User: The target is 5-carboxymethyl-2-hydroxymuconate Delta-isomerase from Alphaproteobacteria.

Target sequence: MPHCVIEYTRDIEKKIDISELLETAFDAVLTSGHFDRASIKARAIGFDIFKSGQSRDDYIHVKLRILSGRTADEKKFLSDHLIAAIGPHIGNTKSLTVEIIDMDRGSYGKLIAPD

Starting nanobody, numbered sequentially along the chain: QVQLVESGGGSVQAGGSLRLSCAASGNIRSFFAMGWFRQGPGKEREGVASILPFIDKTYYTDSVKGRFTISQDNAKNTIYLQMNSLKPEDTAMYFCAGPKAPPKNYLDPKSYDYWGRGTQVTVSS

Computed backbone of the complex, before any changes:
């Protein structure tokens, strides 16, 4: 059950369609081959208060939260895959970073509504 | 559409070197991946090397690791394959390729959609 969260500095909304960026990130998670479409949750949040670089360098940070159990190599593949897919779509944004985060499998709870 | 044009093929003796080029019609940094593939006589097409241009990350099939190097020149919208220590089994038609969507296997020819016409590499004993 992967959760893909895009954190970004709000000013990039003037230059980048965040909904399209989110679609790109969702599709990258899907095309990685690790997850089925129904399990993927993607969302974005903008920050009005931030400090970066000289003062207010724009940035995007993507967190992909996955159930634990993947190897270091598999997680590095996921971060490379996401950066390669998202990177062409960030315009002149100063930085793009991707973090792969293990969620504890033993304590993860879910409820899926029936079809 | 993406157009890909290979060059640099030829004949060499075993132990020799060749450098292949693939010129793309567009900005290669906008492509998720580009790759070199080869097809030997009577064989299926196989992955050789691939690159993710935006992050400059490279991948190689085991039989060429340490001998071949894929690289890019963004100013020329070109990728290269430097082939050193060539062996007769490297004889093949070499193709440049790119996918329409991010592939889950960067060396699988079935994940690639745009193809050049190929350039022949022949390595004699």
């Amino acid at each position: 059950m992967p959760h893909c969260v895009i954190e970004y500095t709000r000013d990039i909304e003037k230059k980048i369609d965040i909904s399209e960026l989110l679609e790109t990130a969702f599709d990258a998670v899907l095309t990685s081959g690790h997850f089925d479409r129904a399990s993927i949750k993607a969302r974005a949040i903008g920050f009005d208060i931030f400090k970066s670089g000289q003062s207010r360098d724009d940035y995007i940070h993507v967190k992909l939260r996955i159930l634990s159990g993947r190897t270091a190599d598999e997680k590095k593949f996921l971060s490379d895959h996401l950066i390669a897919a998202i990177g062409p779509h960030i315009g002149n944004t100063k930085s793009l970073t991707v973090e792969i985060i293990d969620m504890d499998r033993g304590s993860y709870g879910k409820l899926i509504a029936p079809d | 559409q993406v157009q890909l044009v290979e060059s640099g093929g030829g004949s060499v003796q075993a132990g020799g070197s060749l450098r292949l080029s693939c010129a793309a019609s567009g900005n290669i940094r906008s492509f998720f991946a580009m790759g070199w593939f080869r097809q030997g006589p009577g064989k299926e097409r196989e992955g050789v090397a691939s690159i993710l241009p935006f992050i400059d990350k490279t991948y190689y099939t085991d039989s060429v690791k340490g001998r071949f190097t894929i690289s890019q020149d963004n100013a020329k919208n070109t990728i290269y394959l430097q082939m050193n220590s060539l062996k007769p089994e490297d004889t093949a038609m070499y193709f440049c390729a790119g996918p329409k969507a991010p592939p889950k296997n960067y060396l699988d020819p079935k994940s690639y959609d745009y193809w050049g016409r190929g350039t022949q590499v022949t390595v004699s004993s």

Reply: All structures and binding outcomes here come from prediction, not measurement.

User: The first mutant makes the binder edits L52F and F54Y in CDR2, and K104R and Y106F in CDR3. L52 rests on target A84, F54 on target G87 and P88, and K104 on target G33. Y106 lies against target F77 and hydrogen-bonds to target H81. What is the expected binding outcome?

Reply: Probably greatly diminished binding, with no reliable pose predicted. Extra bulk in CDR2 or loss of the Y106 hydroxyl could be responsible, but the edits cannot be separated. The starting design remains the running best.

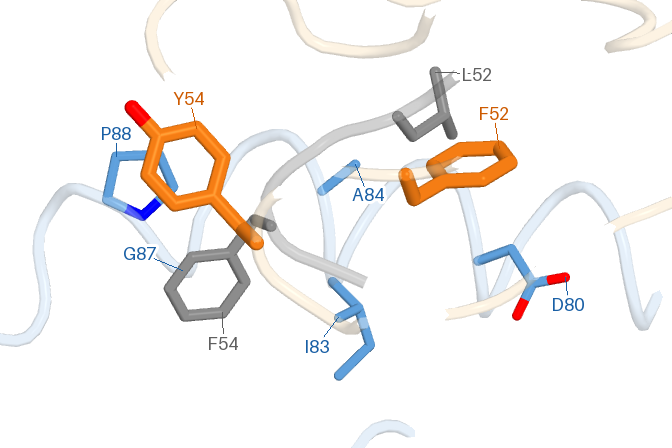
Binder edits F54Y and L52F near target D80, I83, A84, G87 and P88, with old side chains gray, new ones orange and target residues blue. Dashes in these pictures mark polar contacts in a single prediction; a bond that most other predictions lack is treated as absent in the text.

User: With K104F and Y106R, replacing the residues on target G33 and on target F77 and H81, does the nanobody still hold on as well?

Reply: No, it is predicted to hold on less well. F104 covers target S32 and G33, and R106 keeps both of the tyrosine's partners, so the contacts do not explain the decline. Neither edit is kept.

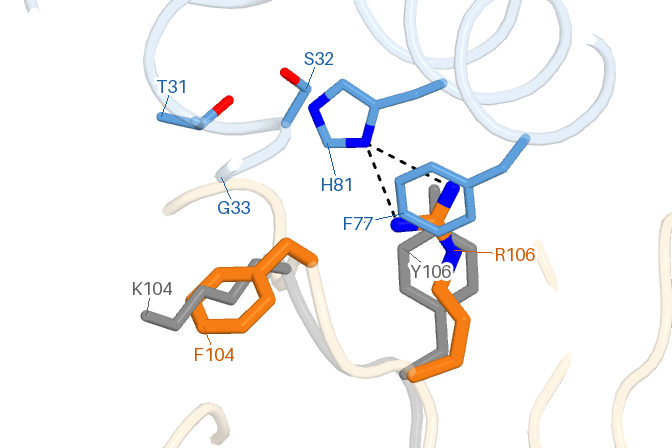
K104F and Y106R beside target T31, S32, G33, F77 and H81.

User: L52 touches target A84, and F54 touches target G87 and P88. If L52Q and F54L were the only differences from the running best, would binding remain the same?

Reply: No, predicted binding would decrease sharply, and the model finds no convincing placement. A polar glutamine may suit alanine's methyl group poorly, though either edit could be the cause. The pair is dropped.

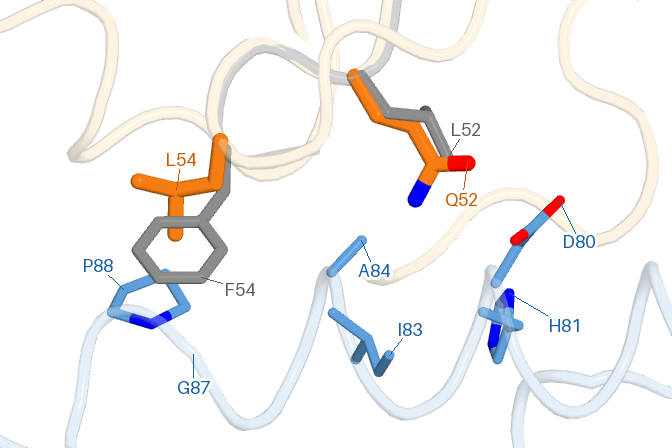
F54L and L52Q, overlaid on the earlier design's pose, near target D80, H81, I83, A84, G87 and P88.

User: P103 in CDR3 only grazes target T31 and H81. What is the expected outcome of P103I?

Reply: Probably improved binding in the prediction, making this the running best. I103 grazes the same residues, but the neighboring binder P102 now presses on target A85. Replacing a rigid proline may let the loop settle closer to the helix.

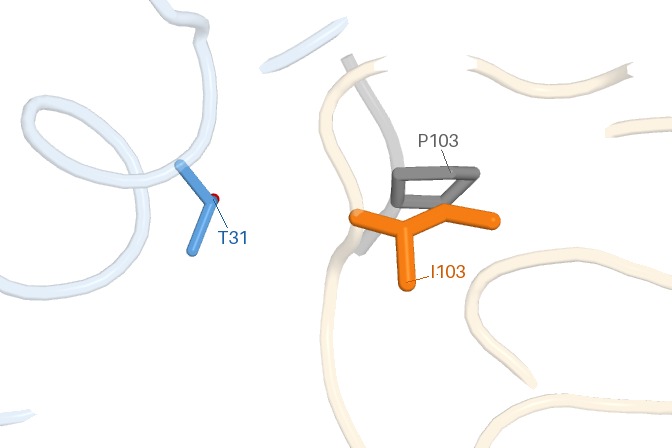
P103I beside target T31.

User: S30 in CDR1 brushes target P88, while P102 sits against target T31 and A85. Does a mutant with S30E and P102A hold on as well as before?

Reply: No, it is predicted to hold on far less well, and its pose is uncertain. Alanine lacks the ring that supplies proline's contacts and stiffness, which may matter, as may the added negative charge. Both edits are discarded.

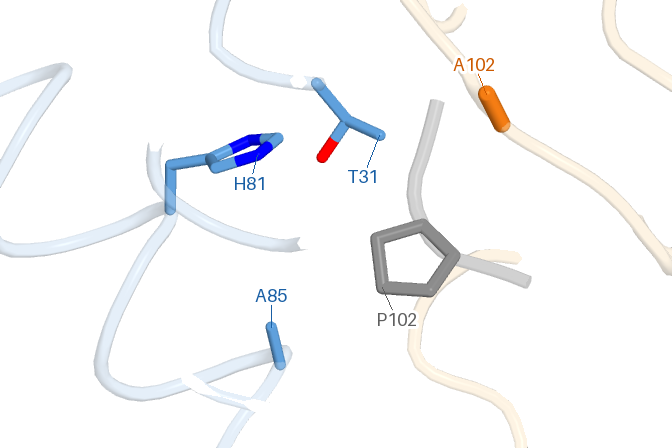
P102A, overlaid on the earlier design's pose, near target T31, H81 and A85.

User: F54 now covers target I83, G87 and P88. Would binding remain the same with F54S alone?

Reply: No, computed binding would fall a long way. S54 just skims target I83 and A84, and binder I55 loses its contact with target A84. Serine is probably too small and polar to cover this nonpolar patch at the helix end, so F54 stays.

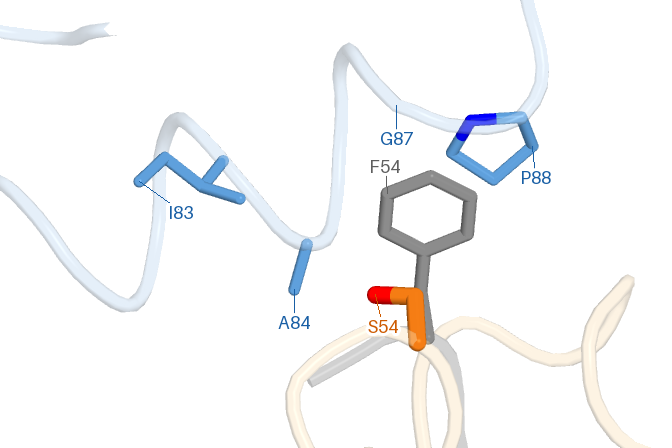
F54S with target I83, A84, G87 and P88.

User: What is expected of R29I, L52Q, P102Y and Y106W together? R29 in CDR1 is in slight contact with target P88. L52 meets target A84, P102 meets target T31 and A85, and Y106 meets target F77 and H81.

Reply: Probably much weaker binding, with no dependable complex predicted. The larger rings might crowd the CDR3 contacts, and L52Q again puts a polar group on a nonpolar spot, but no single cause can be assigned. None is carried forward.

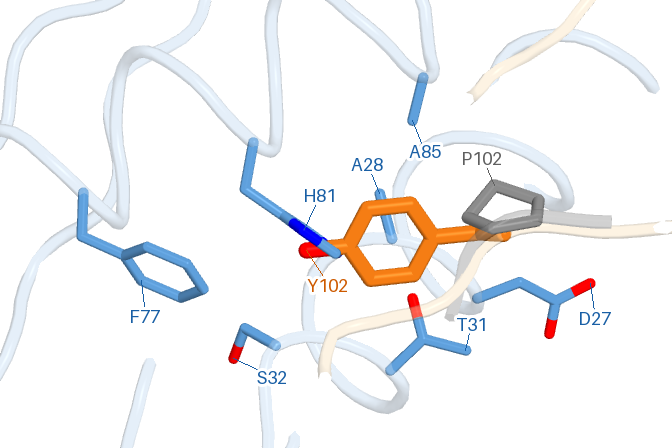
P102Y, overlaid on the earlier design's pose, near target D27, A28, T31, S32, F77, H81 and A85.

User: Binder F32 in CDR1 nestles against target H81, A84 and A85. Does the F32Y mutant hold on as well?

Reply: No, its predicted hold is far weaker, and no trustworthy pose emerges. The only addition is a hydroxyl, which suggests that this site lacks room or a hydrogen-bond partner for it. The phenylalanine stays.

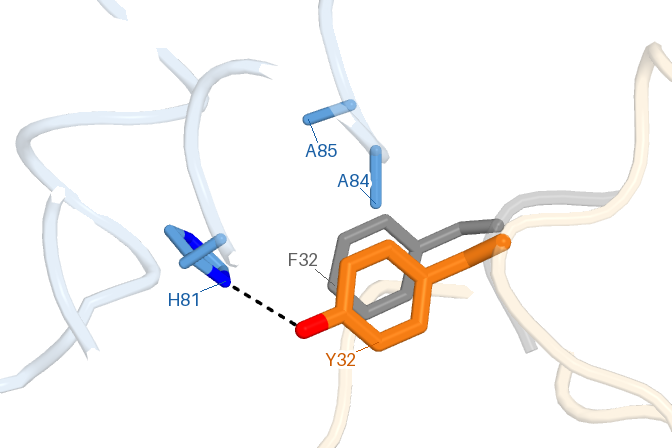
F32Y with target H81, A84 and A85.

User: K104 lies on target G33, and Y112 in CDR3 has no consistent target contact. Would K104P with Y112F leave binding the same?

Reply: No, it is predicted to increase, and this becomes the running best. P104 lightly touches target T31, S32, G33 and F77, F112 still has no steady partner, and binder F54 loses its packing on target I83. The contacts offer little explanation. Proline may stiffen the loop, but neither edit is tested alone.

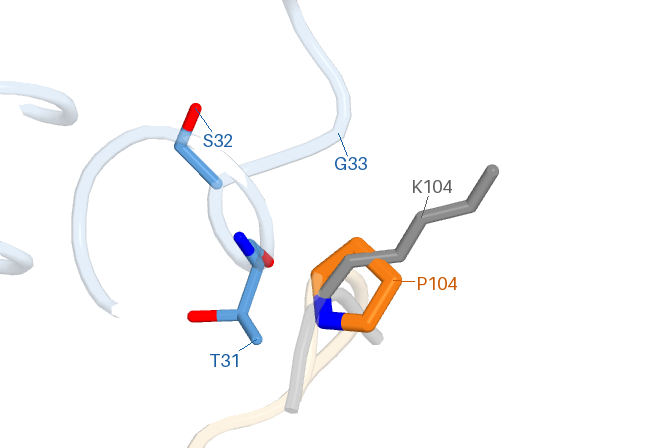
K104P beside target T31, S32 and G33.

User: F32 contacts target H81, A84 and A85, L52 contacts target A84, and I55 in CDR2 contacts target D80, I83 and A84. K57 forms a salt bridge with target D80 but sits near the like-charged target K76. What is the expected outcome of F32L, L52N, I55F and K57L?

Reply: Probably severely diminished binding, and the prediction settles on no clear pose. Three nonpolar contacts change shape or polarity while target D80 loses its charged partner, and any of these could contribute. The running best is unchanged.

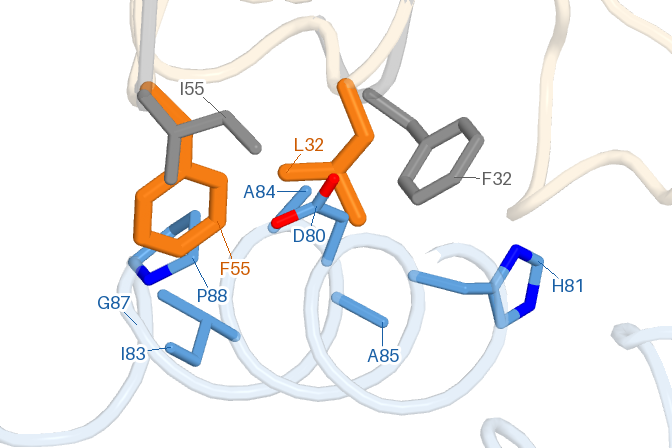
I55F and F32L, overlaid on the earlier design's pose, near target D80, H81, I83, A84, A85, G87 and P88.

User: Does the nanobody hold on as well with L52Q and F54H, at the positions facing target A84 and target G87 and P88?

Reply: No, the modelled hold is much poorer, again without a credible pose, so both are dropped. Each edit makes a nonpolar contact more polar. Every mutant containing L52Q so far does badly, although that edit always comes with others.

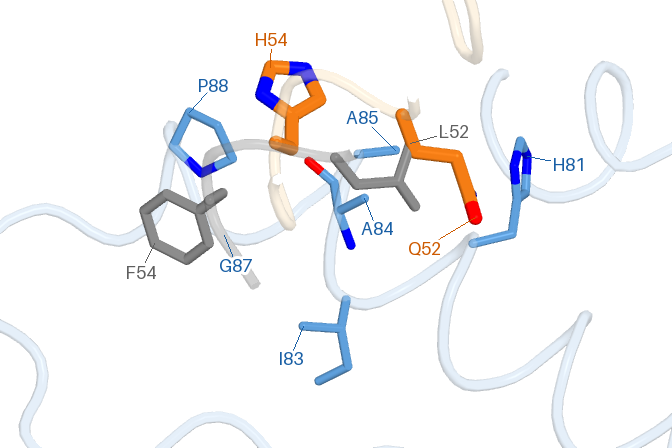
F54H and L52Q near target H81, I83, A84, A85, G87 and P88.

User: K110 in CDR3 makes no lasting contact with the target. If K110A were the only difference, would binding remain the same?

Reply: Yes, it is predicted to remain about the same. A110 has no steady contact either, so the lysine's charge seems dispensable. The running best keeps K110.

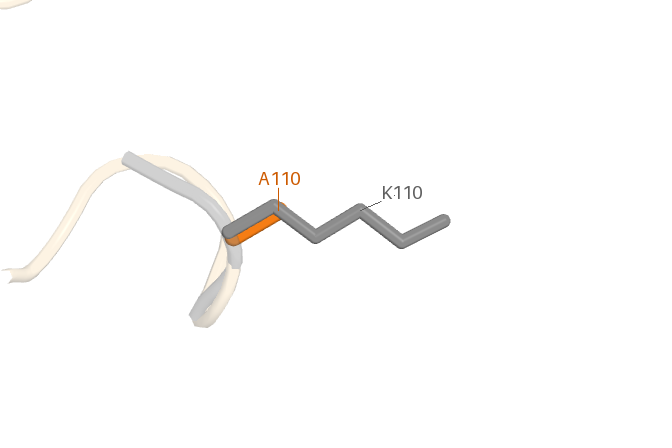
K110A, with no target residue close enough to be drawn.

User: What is expected of I55V, Y59L, I103L and Y106K? I55 rests on target D80, I83 and A84, and Y59 in CDR2 skims target D80. I103 skims target T31 and H81, while Y106 engages target F77 and H81.

Reply: Probably a large drop in predicted binding, with the placement left unresolved. Losing two aromatic rings and shortening I55 may leave the helix poorly covered, though each edit's share is unknown. All four are set aside.

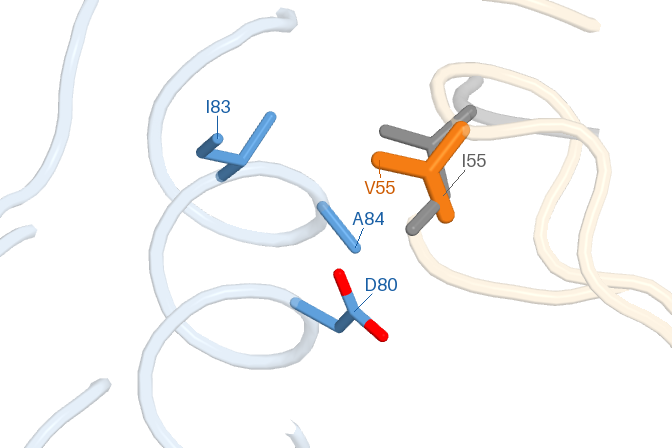
I55V with target D80, I83 and A84.

User: P104 brushes target T31, S32, G33 and F77, and Y106 lies on target F77 while hydrogen-bonding to target H81. With P104S and Y106H, does the nanobody hold on as well?

Reply: No, it is predicted to hold on less well. S104 meets target S32, and H106 keeps target F77 but loses the hydrogen bond. Binder F54 regains target I83, while P102 loses target T31. Histidine's shorter reach or a looser loop could explain the decline, and neither edit is kept.

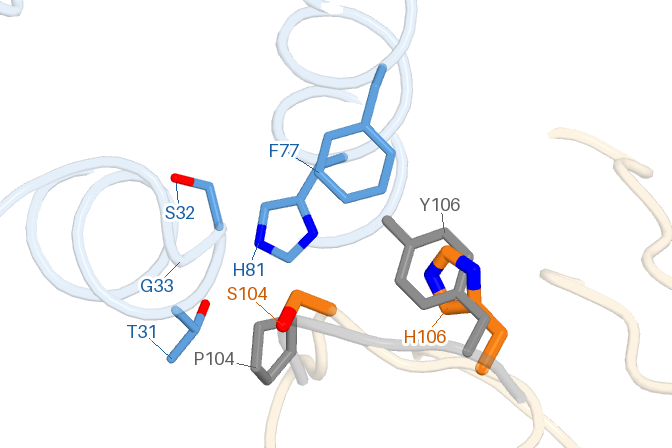
P104S and Y106H beside target T31, S32, G33, F77 and H81.

User: F54 covers target G87 and P88, and K57 pairs with target D80 close to target K76. Would F54L with K57S leave binding the same?

Reply: No, computed binding would increase, giving a new running best. L54 keeps both contacts, and S57 hydrogen-bonds to target K76 and D80. Binder Y59 now packs against target F77 and hydrogen-bonds to target D80, which binder L52 also reaches. Meanwhile, I55 loses target A84 and P102 loses target T31.

Serine may relieve charge repulsion and make room for Y59, though the credit belongs to the pair. Since leucine is tolerated at 54 here, L52Q looks the likelier cause of the earlier decline with L52Q and F54L.

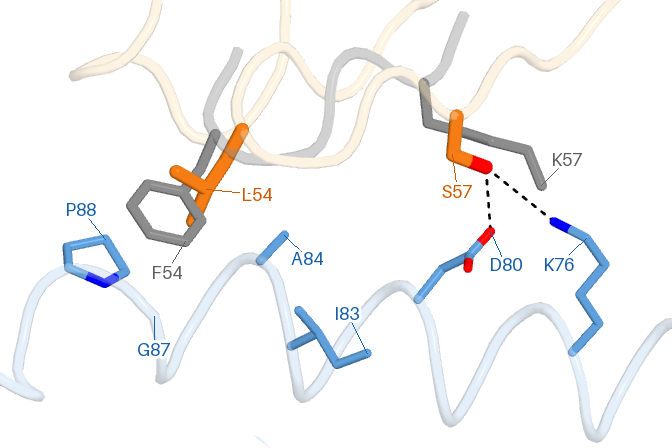
F54L and K57S with target K76, D80, I83, A84, G87 and P88.

User: P99, A101, K110 and S111 in CDR3 all lack steady target contacts. What is the expected outcome of P99V, A101R, K110A and S111G?

Reply: Probably improved binding in the model, and all four join the running best. None of the new residues touches the target consistently, so contacts do not account for the gain. A change in loop shape is possible. K110A alone makes little difference in an earlier design, which hints that the other edits matter more.

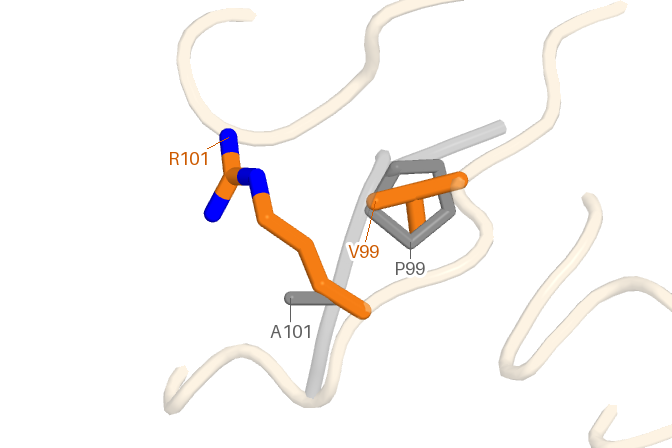
P99V and A101R, with no target residue close enough to be drawn.

User: Which design is best overall?

Reply: That last mutant, with a confidently modelled interface and far better predicted binding than the start. It carries F54L, K57S, P99V, A101R, P103I, K104P, K110A, S111G and Y112F.

Final sequence: QVQLVESGGGSVQAGGSLRLSCAASGNIRSFFAMGWFRQGPGKEREGVASILPLIDSTYYTDSVKGRFTISQDNAKNTIYLQMNSLKPEDTAMYFCAGVKRPIPNYLDPAGFDYWGRGTQVTVSS

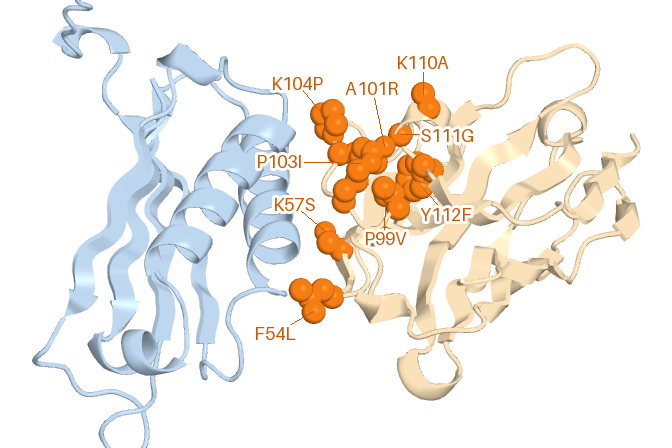
The whole final complex, with the target pale blue, the binder pale orange and side chains that differ from the start as orange spheres.

User: What does this target want from a binder?

Reply: The predictions favor nonpolar cover along the target helix from F77 to G87 and on the adjoining P88. Binder F32 fits against target H81, A84 and A85, and P102 also meets A85. Binder L52 and I55 together cover target D80, I83 and A84. Position 54 needs a sizable nonpolar side chain, leucine or phenylalanine, over target G87 and P88.

The favored polar contacts are hydrogen bonds from binder S57 and Y59 to target D80, and from binder Y106 to target H81, with both tyrosines resting on target F77. A salt bridge to D80 appears unnecessary. Isoleucine at binder 103 helps, and other CDR3 positions with little target contact are worth varying.

The clearest things to avoid are tyrosine at binder 32 and serine at 54. The predictions also disfavor polar residues at binder 52 and replacing P102 or Y106, though that evidence comes only from combined edits.